# Mutating a nanobody against an ABM domain-containing protein

## The starting design

The starting design was a 121-residue nanobody (VHH), modelled against an ABM domain-containing protein from Lacticaseibacillus. All structures and binding effects described here were computed rather than measured.

Target sequence: MTNRIQTVFGTQAVLRTLLHNQDQQFLLAPSNHGADYALLDLSGTGKYAMPVSYRPIILTGQVALNEYIHFMHFGLTSDDVAVFEANMAKLIDQRDQYPGVGMMCLMREEGPEVNYMLMTSWLRGSNYFALKTTPAFKPLQAFTNRAASANGYFETGYKVVDPATLN

Starting nanobody: QVQLVESGGGLVQAGGSLRLSCAASGFTDGVWRMEWYRQAPGKEREGVASISGSGHGTRYADSVKGRFTISRDNAKNTVYLQMNSLKPEDTAVYYCNVFIRGSDGALSRYWGQGTQVTVSA

Modelled complex:
């Protein structure tokens, strides 16, 4: 089990040179043409110069090639921690009820800041957007507003690249 | 349009210090991270230091730990690199970049033009 998840950003060409473990490293293509690619490393052992590193709190399911992966970033305060984590656990506990779901992973960025990332993967992007209409998601909407008013809130979307298609 | 302006480069003797600045403007979305990279002649661009949007999450390349300090002024969207105990090996063009949180579901990265740092023996 990994104690650290790492992300790094760059061009497809540069990030491909970093791929050494196809079971635990995933190349992520951005939703916007011209934006940076990401490398997602679930191994906990990656050696990167400038990674963003996270401690996983809840991790369930699996990422698969060609799936949609979505990152929700919550910059919160210490007062939010207990209630936020409880609501995220409730959302993730219902994972198997969400059509097209793959991985759901709540993680906290390493360092002094209260920064969370919810990583989810889906057969299609439309499956992710359907999650936002569920009753389990309603309490988390308040935290997107709280984060936006505190230390920031944003979302990014990617497609998991099958390296065999890149030649 | 997003603009990044580096300054503070120059010629310095080994053991000396320089302070680089990079001012970012032309956007209304929040900054996620700002970073410094460098590229020596004939070499690949390499990461030097990174700082989070809040200013508290810092990372450094091993070759500069203890000598360089990254900091930022969030009110000005400006990142600084304090470079102490400079060595000839630090000679390079130094580039800043910024990651902007896009409302379009993408994380956009923008680069500056670079500033030359030359460290003489």
């Amino acid at each position: 089990m990994t104690n650290r998840i790492q992300t790094v950003f760059g061009t497809q060409a540069v990030l491909r040179t970093l791929l050494h473990n196809q079971d635990q490293q995933f190349l992520l293509a951005p939703s916007n043409h011209g934006a940076d690619y990401a490398l997602l490393d679930l191994s906990g052992t990656g050696k990167y110069a400038m990674p963003v590193s996270y401690r996983p709190i809840i991790l369930t399911g699996q990422v698969a090639l060609n799936e949609y992966i979505h990152f929700m970033h919550f910059g919160l305060t210490s007062d939010d921690v207990a209630v936020f984590e409880a609501n995220m656990a409730k959302l993730i506990d219902q994972r198997d009820q969400y059509p097209g779901v793959g991985m759901m992973c709540l993680m906290r960025e390493e360092g002094p800041e209260v920064n969370y990332m919810l990583m989810t993967s889906w057969l299609r992007g439309s499956n992710y957007f359907a999650l936002k209409t569920t009753p389990a998601f309603k309490p988390l909407q308040a935290f997107t507003n709280r984060a936006a008013s505190a230390n920031g809130y944003f979302e990014t979307g990617y497609k998991v690249v099958d390296p065999a298609t890149l030649n | 349009q997003v603009q990044l302006v580096e300054s503070g480069g120059g010629l310095v003797q080994a053991g000396g210090s320089l302070r680089l600045s990079c001012a970012a403007s032309g956007f209304t979305d929040g900054v996620w991270r700002m970073e410094w990279y460098r590229q020596a002649p004939g070499k690949e661009r390499e990461g030097v230091a990174s700082i989070s949007g809040s200013g508290h999450g810092t990372r450094y390349a091993d070759s500069v730990k203890g000598r360089f300090t990254i900091s930022r002024d969030n009110a000005k969207n400006t990142v600084y690199l304090q470079m102490n105990s400079l060595k000839p090996e630090d000679t390079a063009v130094y580039y800043c970049n910024v990651f902007i949180r896009g409302s379009d579901g993408a994380l956009s990265r923008y680069w500056g033009q670079g500033t030359q740092v030359t460290v003489s023996a």

Residues are numbered sequentially along each chain, without an antibody numbering scheme.

The nanobody set its three binding loops, the CDRs, against a patch of target strands and neighbouring loops. In CDR1, W32 rested on the target's F9, H73 and F154, while R33 lay against target V52 and formed a salt bridge with target E109. CDR2 gathered around target E113, with S52 and S54 hydrogen bonding to it and H56 alongside.

In CDR3, F99 met target F9, L107 met target F154, and D104 and A106 both contacted target N32. Binder R109 paired with target D36 and hydrogen bonded to the backbone of target F9.

Each mutant was made from the best design so far, called the baseline, and compared with it.

## S54Y

Against the target, S54Y made for an essentially unchanged binder in the predictions. The CDR2 serine had hydrogen bonded to target E113, whereas the larger tyrosine lay against target N151. Binder R59 also gained a hydrogen bond to the backbone of target P51. Either the gains offset the loss or the serine's bond was worth little. The starting design remained the baseline.

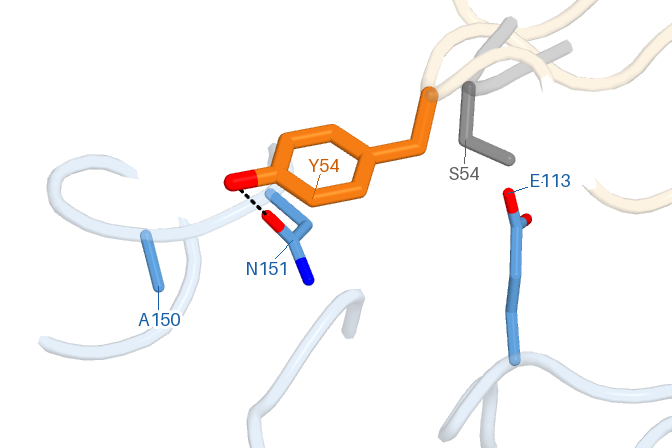
S54Y is shown near target E113, A150 and N151, with the old side chain gray, the new one orange and target residues blue. In every panel, a dashed line is a polar contact in that particular model; some don't hold up in repeat predictions, and the text doesn't count them.

## R101K

In the R101K mutant, the binder's predicted hold on the target was stronger. This CDR3 mutation kept the positive charge on a smaller side chain, and both arginine and lysine only grazed target Y153 and F154. The new contact lay elsewhere, a hydrogen bond from binder R59 to the backbone of target P51. That bond had also appeared with S54Y without a net benefit, so the contacts did not fully explain the gain. R101K was carried forward.

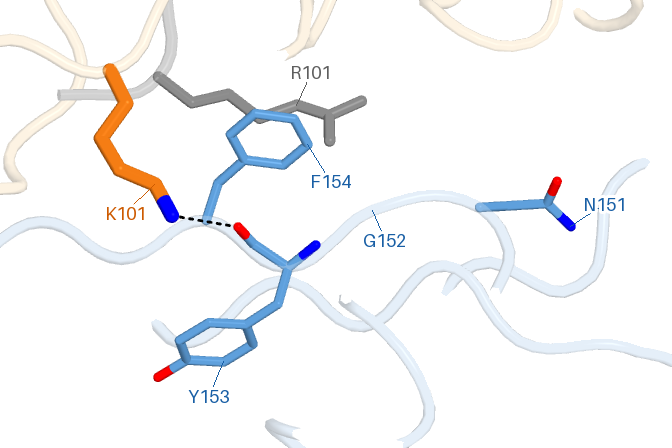
R101K is shown beside target N151, G152, Y153 and F154.

## A49G

A49G, within the binder's framework, was predicted to disfavor binding. Alanine and glycine each made only marginal contact with target M50, and binder E35 even gained packing against that methionine. The cost may therefore have arisen inside the nanobody, since glycine removes a methyl group and makes the backbone more flexible. The baseline kept A49.

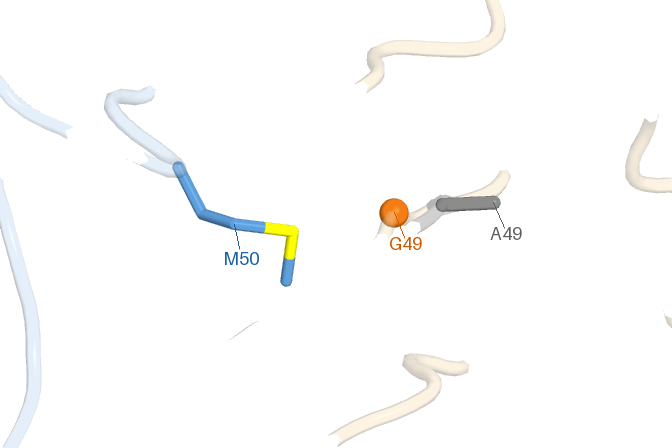
A49G is shown with target M50.

## R109Y

With R109Y, computed binding deteriorated sharply versus the baseline. The CDR3 arginine had lain against target D36, formed a salt bridge with it and hydrogen bonded to the backbone of target F9. The mutant could not be placed reliably on the target, leaving no new contacts to interpret. A neutral, rigid ring was probably a poor substitute for a flexible, positively charged hydrogen bond donor beside an aspartate. The mutation was dropped.

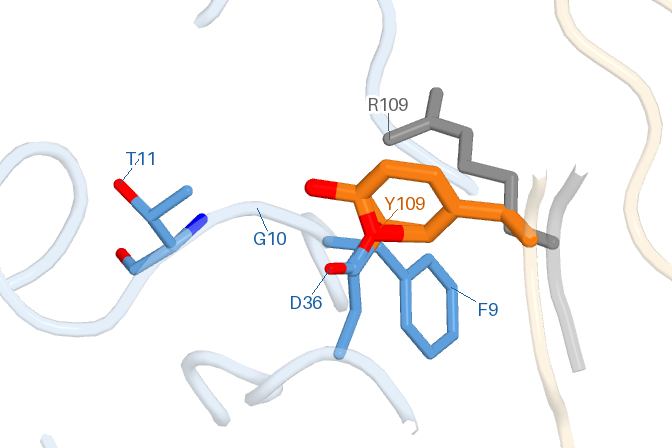
R109Y is shown among target F9, G10, T11 and D36.

## A106L

A106L made for a far worse predicted binder. In the baseline, this CDR3 alanine only brushed target E155, and with leucine no dependable binding arrangement emerged. Light contact need not mean spare room: the branched side chain may have crowded the target's strand or altered the shape of the binder's loop. Alanine stayed.

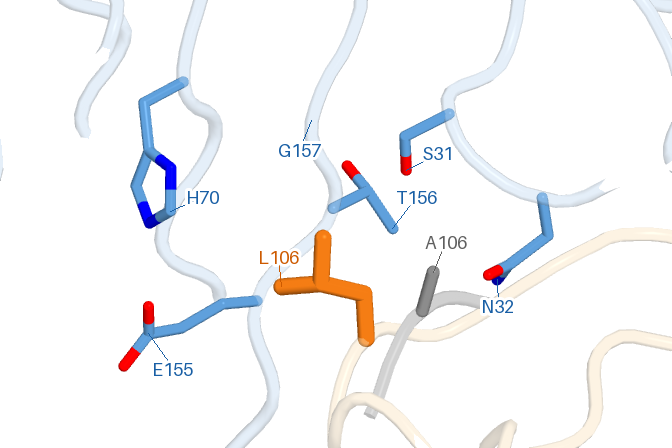
A106L is shown with target S31, N32, H70 and E155 through G157.

## S50W+D104L

In the S50W+D104L mutant, the modelled hold on the target was far weaker. S50 in CDR2 had lightly touched target M50, and D104 in CDR3 had hydrogen bonded to target N32. The mutant's position on the target was uncertain. Tryptophan's bulk or the loss of aspartate's polar group could have been responsible, but this mutant could not separate the two. Neither mutation was kept.

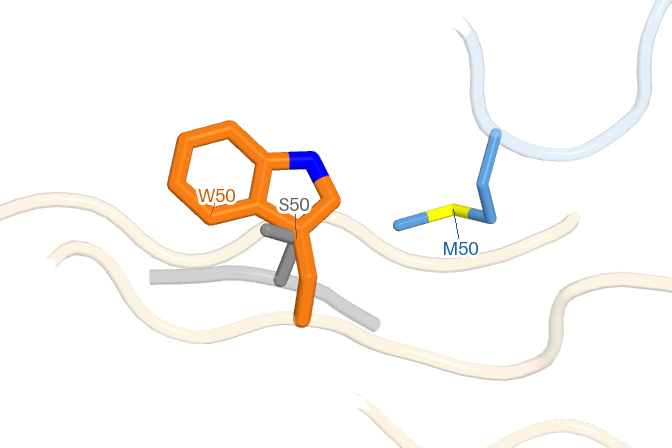
The S50W mutation is shown next to target M50.

## A49W

A49W in the framework was expected to disfavor binding strongly. Alanine had scarcely reached target M50, and the tryptophan mutant had no well-defined placement. The large indole plausibly did not fit a space suited to a methyl group, disturbing the framework that supported CDR2. The baseline did not change.

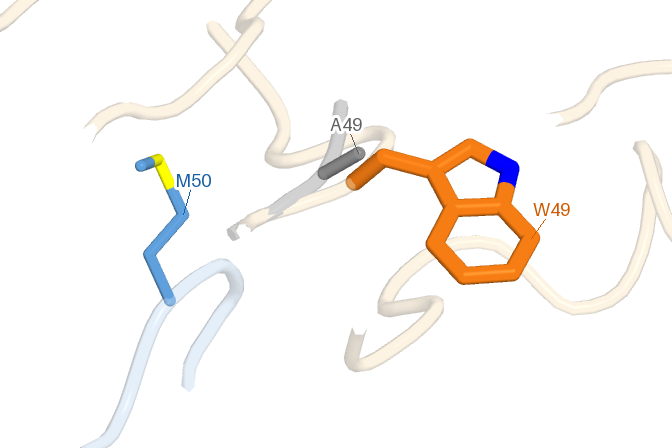
A49W is shown alongside target M50.

## R109A

With R109A, predicted binding fell far below the baseline. Alanine could supply neither the arginine's salt bridge to target D36 nor its side-chain hydrogen bond to the backbone of target F9, and no trustworthy complex was obtained. A small replacement had now fared as badly as the bulky tyrosine, suggesting that the loss of arginine's chemistry was the common problem. R109 was retained.

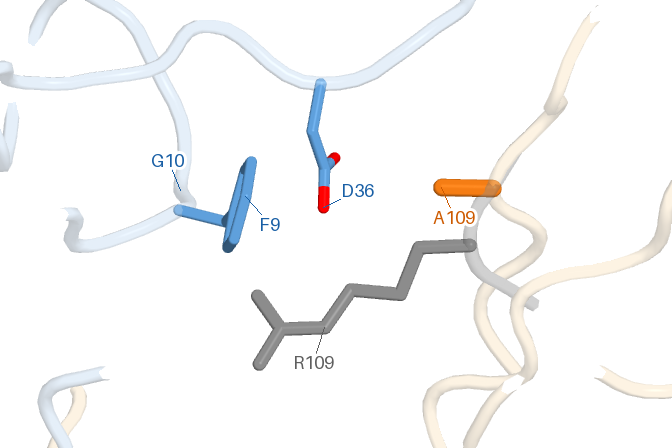
R109A is shown near target F9, G10 and D36.

## L107M

Against the target, L107M made for a much poorer binder in the calculations. Like leucine, methionine at this CDR3 position packed against target F154, and it added a backbone-to-backbone hydrogen bond with target E155. These contacts did not account for the large loss. One possibility was that branched leucine filled the site better than a more flexible, unbranched chain. The mutation was discarded.

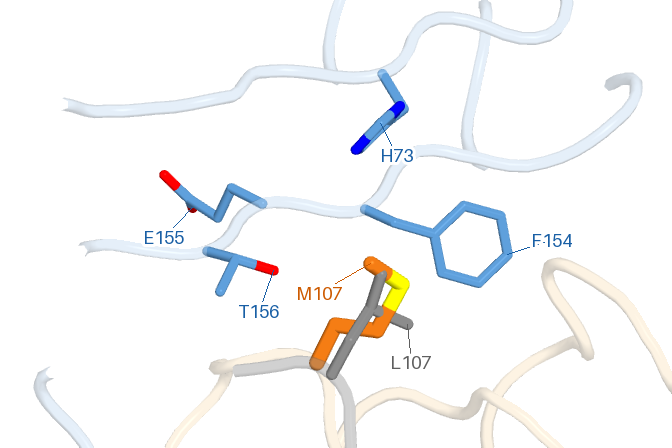
L107M is shown with target H73, F154, E155 and T156.

## G55P

In the G55P mutant, the binder's computed grip was much weaker. The CDR2 glycine had only skimmed target E113, and the proline version could not be positioned with confidence. Glycine allows backbone angles that proline's ring forbids, so the mutation may have distorted the turn that presented binder S52, S54 and H56 to that glutamate. Glycine remained.

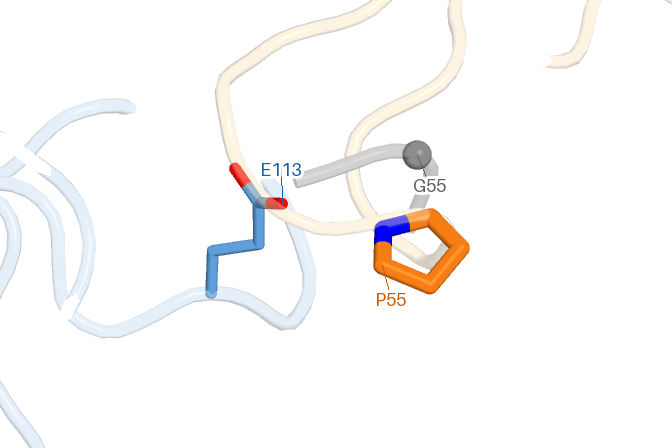
G55P is shown beside target E113.

## A49L

A49L within the framework disfavored binding in the model. Leucine, like alanine, made only glancing contact with target M50, so the interface offered no clear explanation. With glycine and leucine both worse and tryptophan far worse, the simplest inference was that alanine's size suited the nanobody's own packing. A49 again stayed.

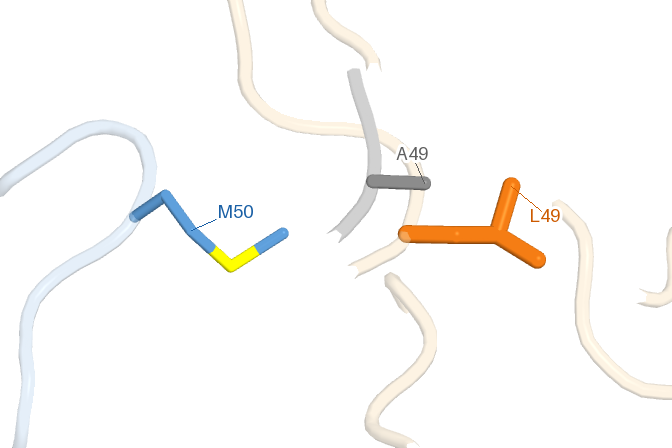
A49L is shown near target M50.

## G102L+S108K

With G102L+S108K, predicted binding improved over the baseline. Both positions lay in CDR3. G102 had made no lasting target contact, and leucine only grazed target N32 and A35. S108 had merely brushed target A35, but lysine packed against it, hydrogen bonded to the backbone of target G34 and formed a salt bridge with target D36.

The surrounding interface shifted too. Binder K101 settled against target F154, binder D104 gained a backbone hydrogen bond to target S31, and the backbones of binder G105 and target G157 became hydrogen bonded. In exchange, binder W32 lost its packing on target H73, binder H56 its backbone hydrogen bond to target E113, and binder R109 its bond to the backbone of target F9.

Lysine's long chain and charged tip seemed well matched to a loop bearing an aspartate, but neither mutation was tested alone, so the gain belonged to the pair. Both joined R101K in the baseline.

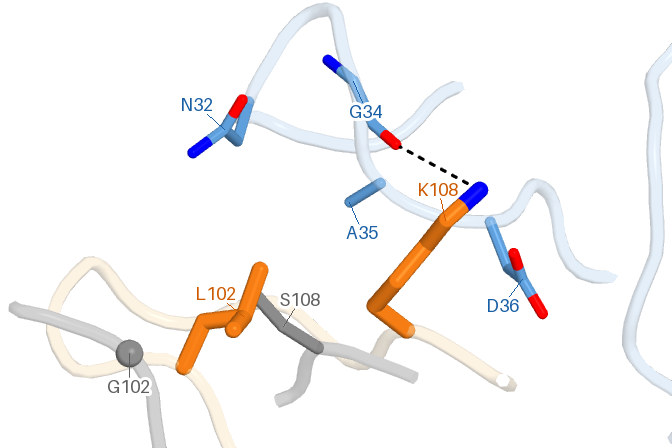
G102L+S108K is shown with target N32, G34, A35 and D36.

## F99M

F99M made for a better predicted binder. Both side chains at this CDR3 position rested on target F9, and the differences appeared around them. Binder W32 regained target H73, binder E35 packed against target M50, and the framework's Y37 met target A49. Replacing a rigid ring with a pliable hydrophobic chain may have let the two surfaces settle closer together. F99M was added to the baseline.

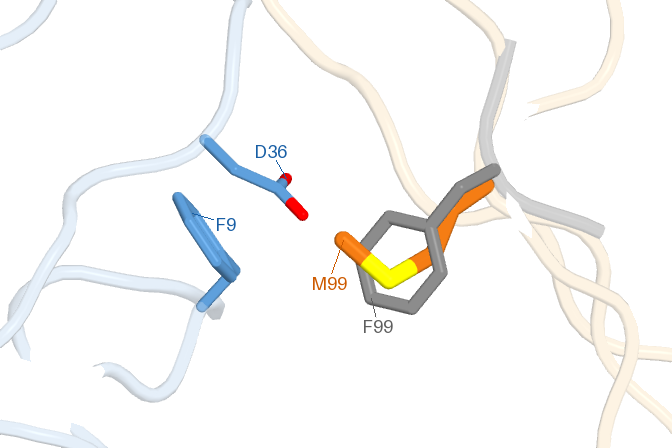
F99M is shown next to target F9 and D36.

## D104L

In the D104L mutant, the expected hold on the target was about the same. In this baseline, the CDR3 aspartate only lightly touched target S31 and N32. Leucine made a backbone hydrogen bond to target N32, and binder A106 packed against the same residue, without a net benefit.

This tolerance pointed to S50W as the likelier cause of the loss in S50W+D104L, although the baseline had changed in between. D104L was not carried forward.

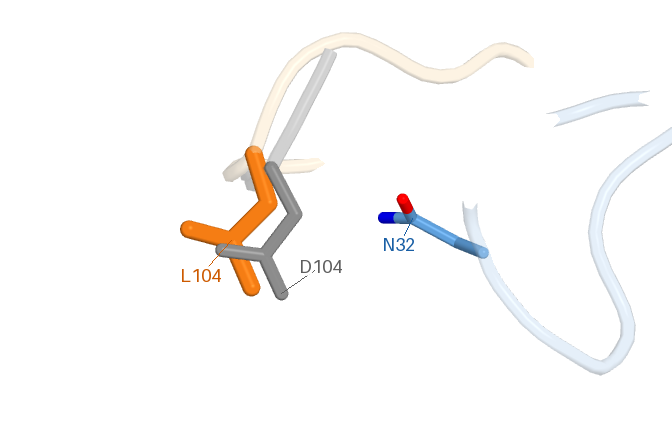
D104L is shown beside target N32.

## G105S+K108G

G105S+K108G, within CDR3, was predicted to disfavor binding heavily. Serine at 105 preserved the backbone hydrogen bond with target G157 and added packing against target T156. Glycine at 108 gave up the lysine's contacts with target G34, A35 and D36, and neighbouring binder R109 lost its backbone hydrogen bond to target D36.

Losing hold of that target loop was a plausible cause, but a cost from the serine could not be excluded. Both mutations were set aside.

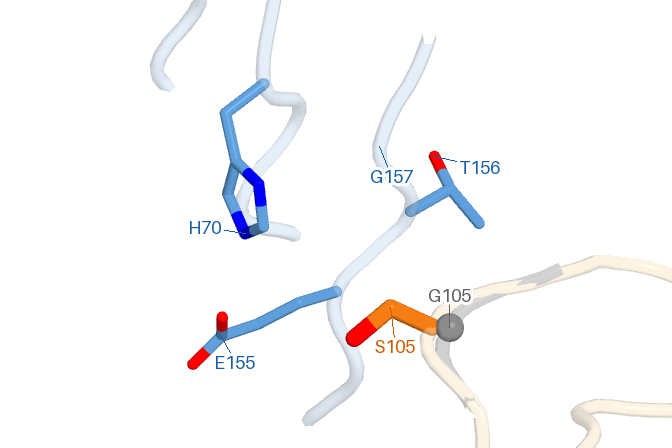
The G105S mutation is shown with target H70, E155, T156 and G157.

## G30S+S54L

With G30S+S54L, computed binding held roughly steady versus the baseline. Position 30 in CDR1 had no persistent target contact as either residue. In CDR2, leucine traded the serine's hydrogen bond to target E113 for packing against target E113 and N151, while binder H56 gained a backbone hydrogen bond to that glutamate. Together with S54Y, this suggested that packing could stand in for the hydrogen bond at position 54. The baseline stayed as it was.

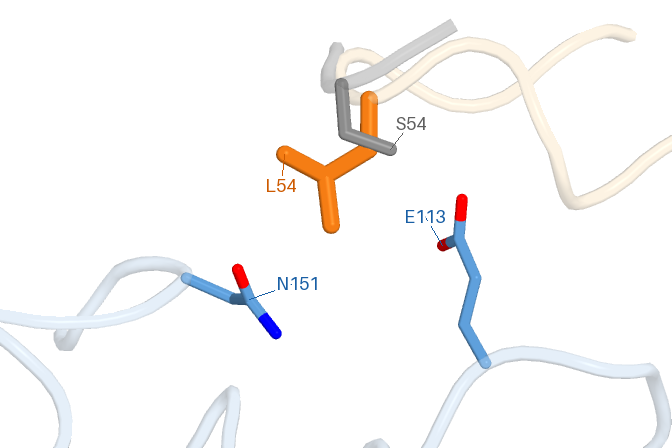
The S54L mutation is shown near target E113 and N151.

## L107Y

Against the target, L107Y made for a far worse binder in the predictions. In this baseline, the CDR3 leucine nestled against target F9, F154 and T156, with its backbone hydrogen bonded to that of target D36. The tyrosine mutant yielded no reliable complex. Its longer, rigid ring and polar hydroxyl probably fitted this site poorly, and the earlier loss with methionine also suggested that leucine's particular shape mattered. L107 was kept.

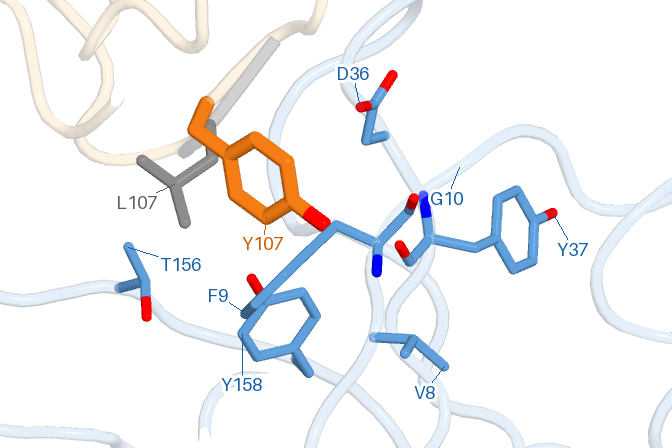
L107Y is laid onto the earlier design's pose, among target residues including F9, D36, Y37, T156 and Y158.

## The final design

The best design was R101K+G102L+S108K+F99M, with all four mutations in CDR3. It was predicted to bind far better than the starting nanobody, and its interface was modelled with confidence.

Final nanobody: QVQLVESGGGLVQAGGSLRLSCAASGFTDGVWRMEWYRQAPGKEREGVASISGSGHGTRYADSVKGRFTISRDNAKNTVYLQMNSLKPEDTAVYYCNVMIKLSDGALKRYWGQGTQVTVSA

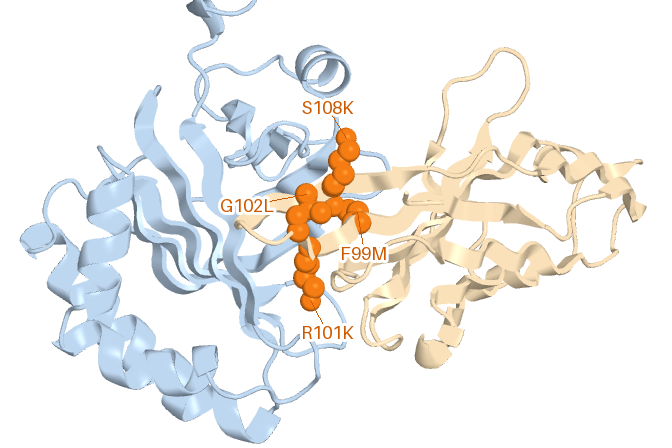
The whole final complex is shown with the target pale blue, the binder pale orange and the side chains changed by F99M+R101K+G102L+S108K as orange spheres.

## What this target wants from a binder

The predictions favored close, largely hydrophobic packing over the target's F9 and F154, supplied by binder W32, M99, L107 and the chain of K101. Shape appeared to matter as much as hydrophobicity, since methionine improved on phenylalanine at 99 but fell far short of leucine at 107. At 101, lysine was preferred to arginine.

Beside the target loop from G34 to D36, the predictions favored long, positively charged side chains at binder positions 108 and 109. In the final design, K108 held the salt bridge with target D36, while R109 hydrogen bonded to target F9 and D36. Binder G105 added backbone pairing with target G157.

The rest of the modelled interface paired binder R33 with target E109, placed binder S52, S54 and H56 around target E113, and set binder E35, Y37 and R59 against target M50. Of these, only position 54 was varied, and it accepted larger residues without benefit, much as positions 30 and 104 tolerated the changes tried.

The predictions argued against replacing binder L107 or R109, changing the size of A49, putting leucine at 106 or putting proline at 55. S50W and K108G were also suspect, though each was tested only in a pair. Several of the sensitive positions hardly touched the target, so a small residue with little contact was not necessarily free to change.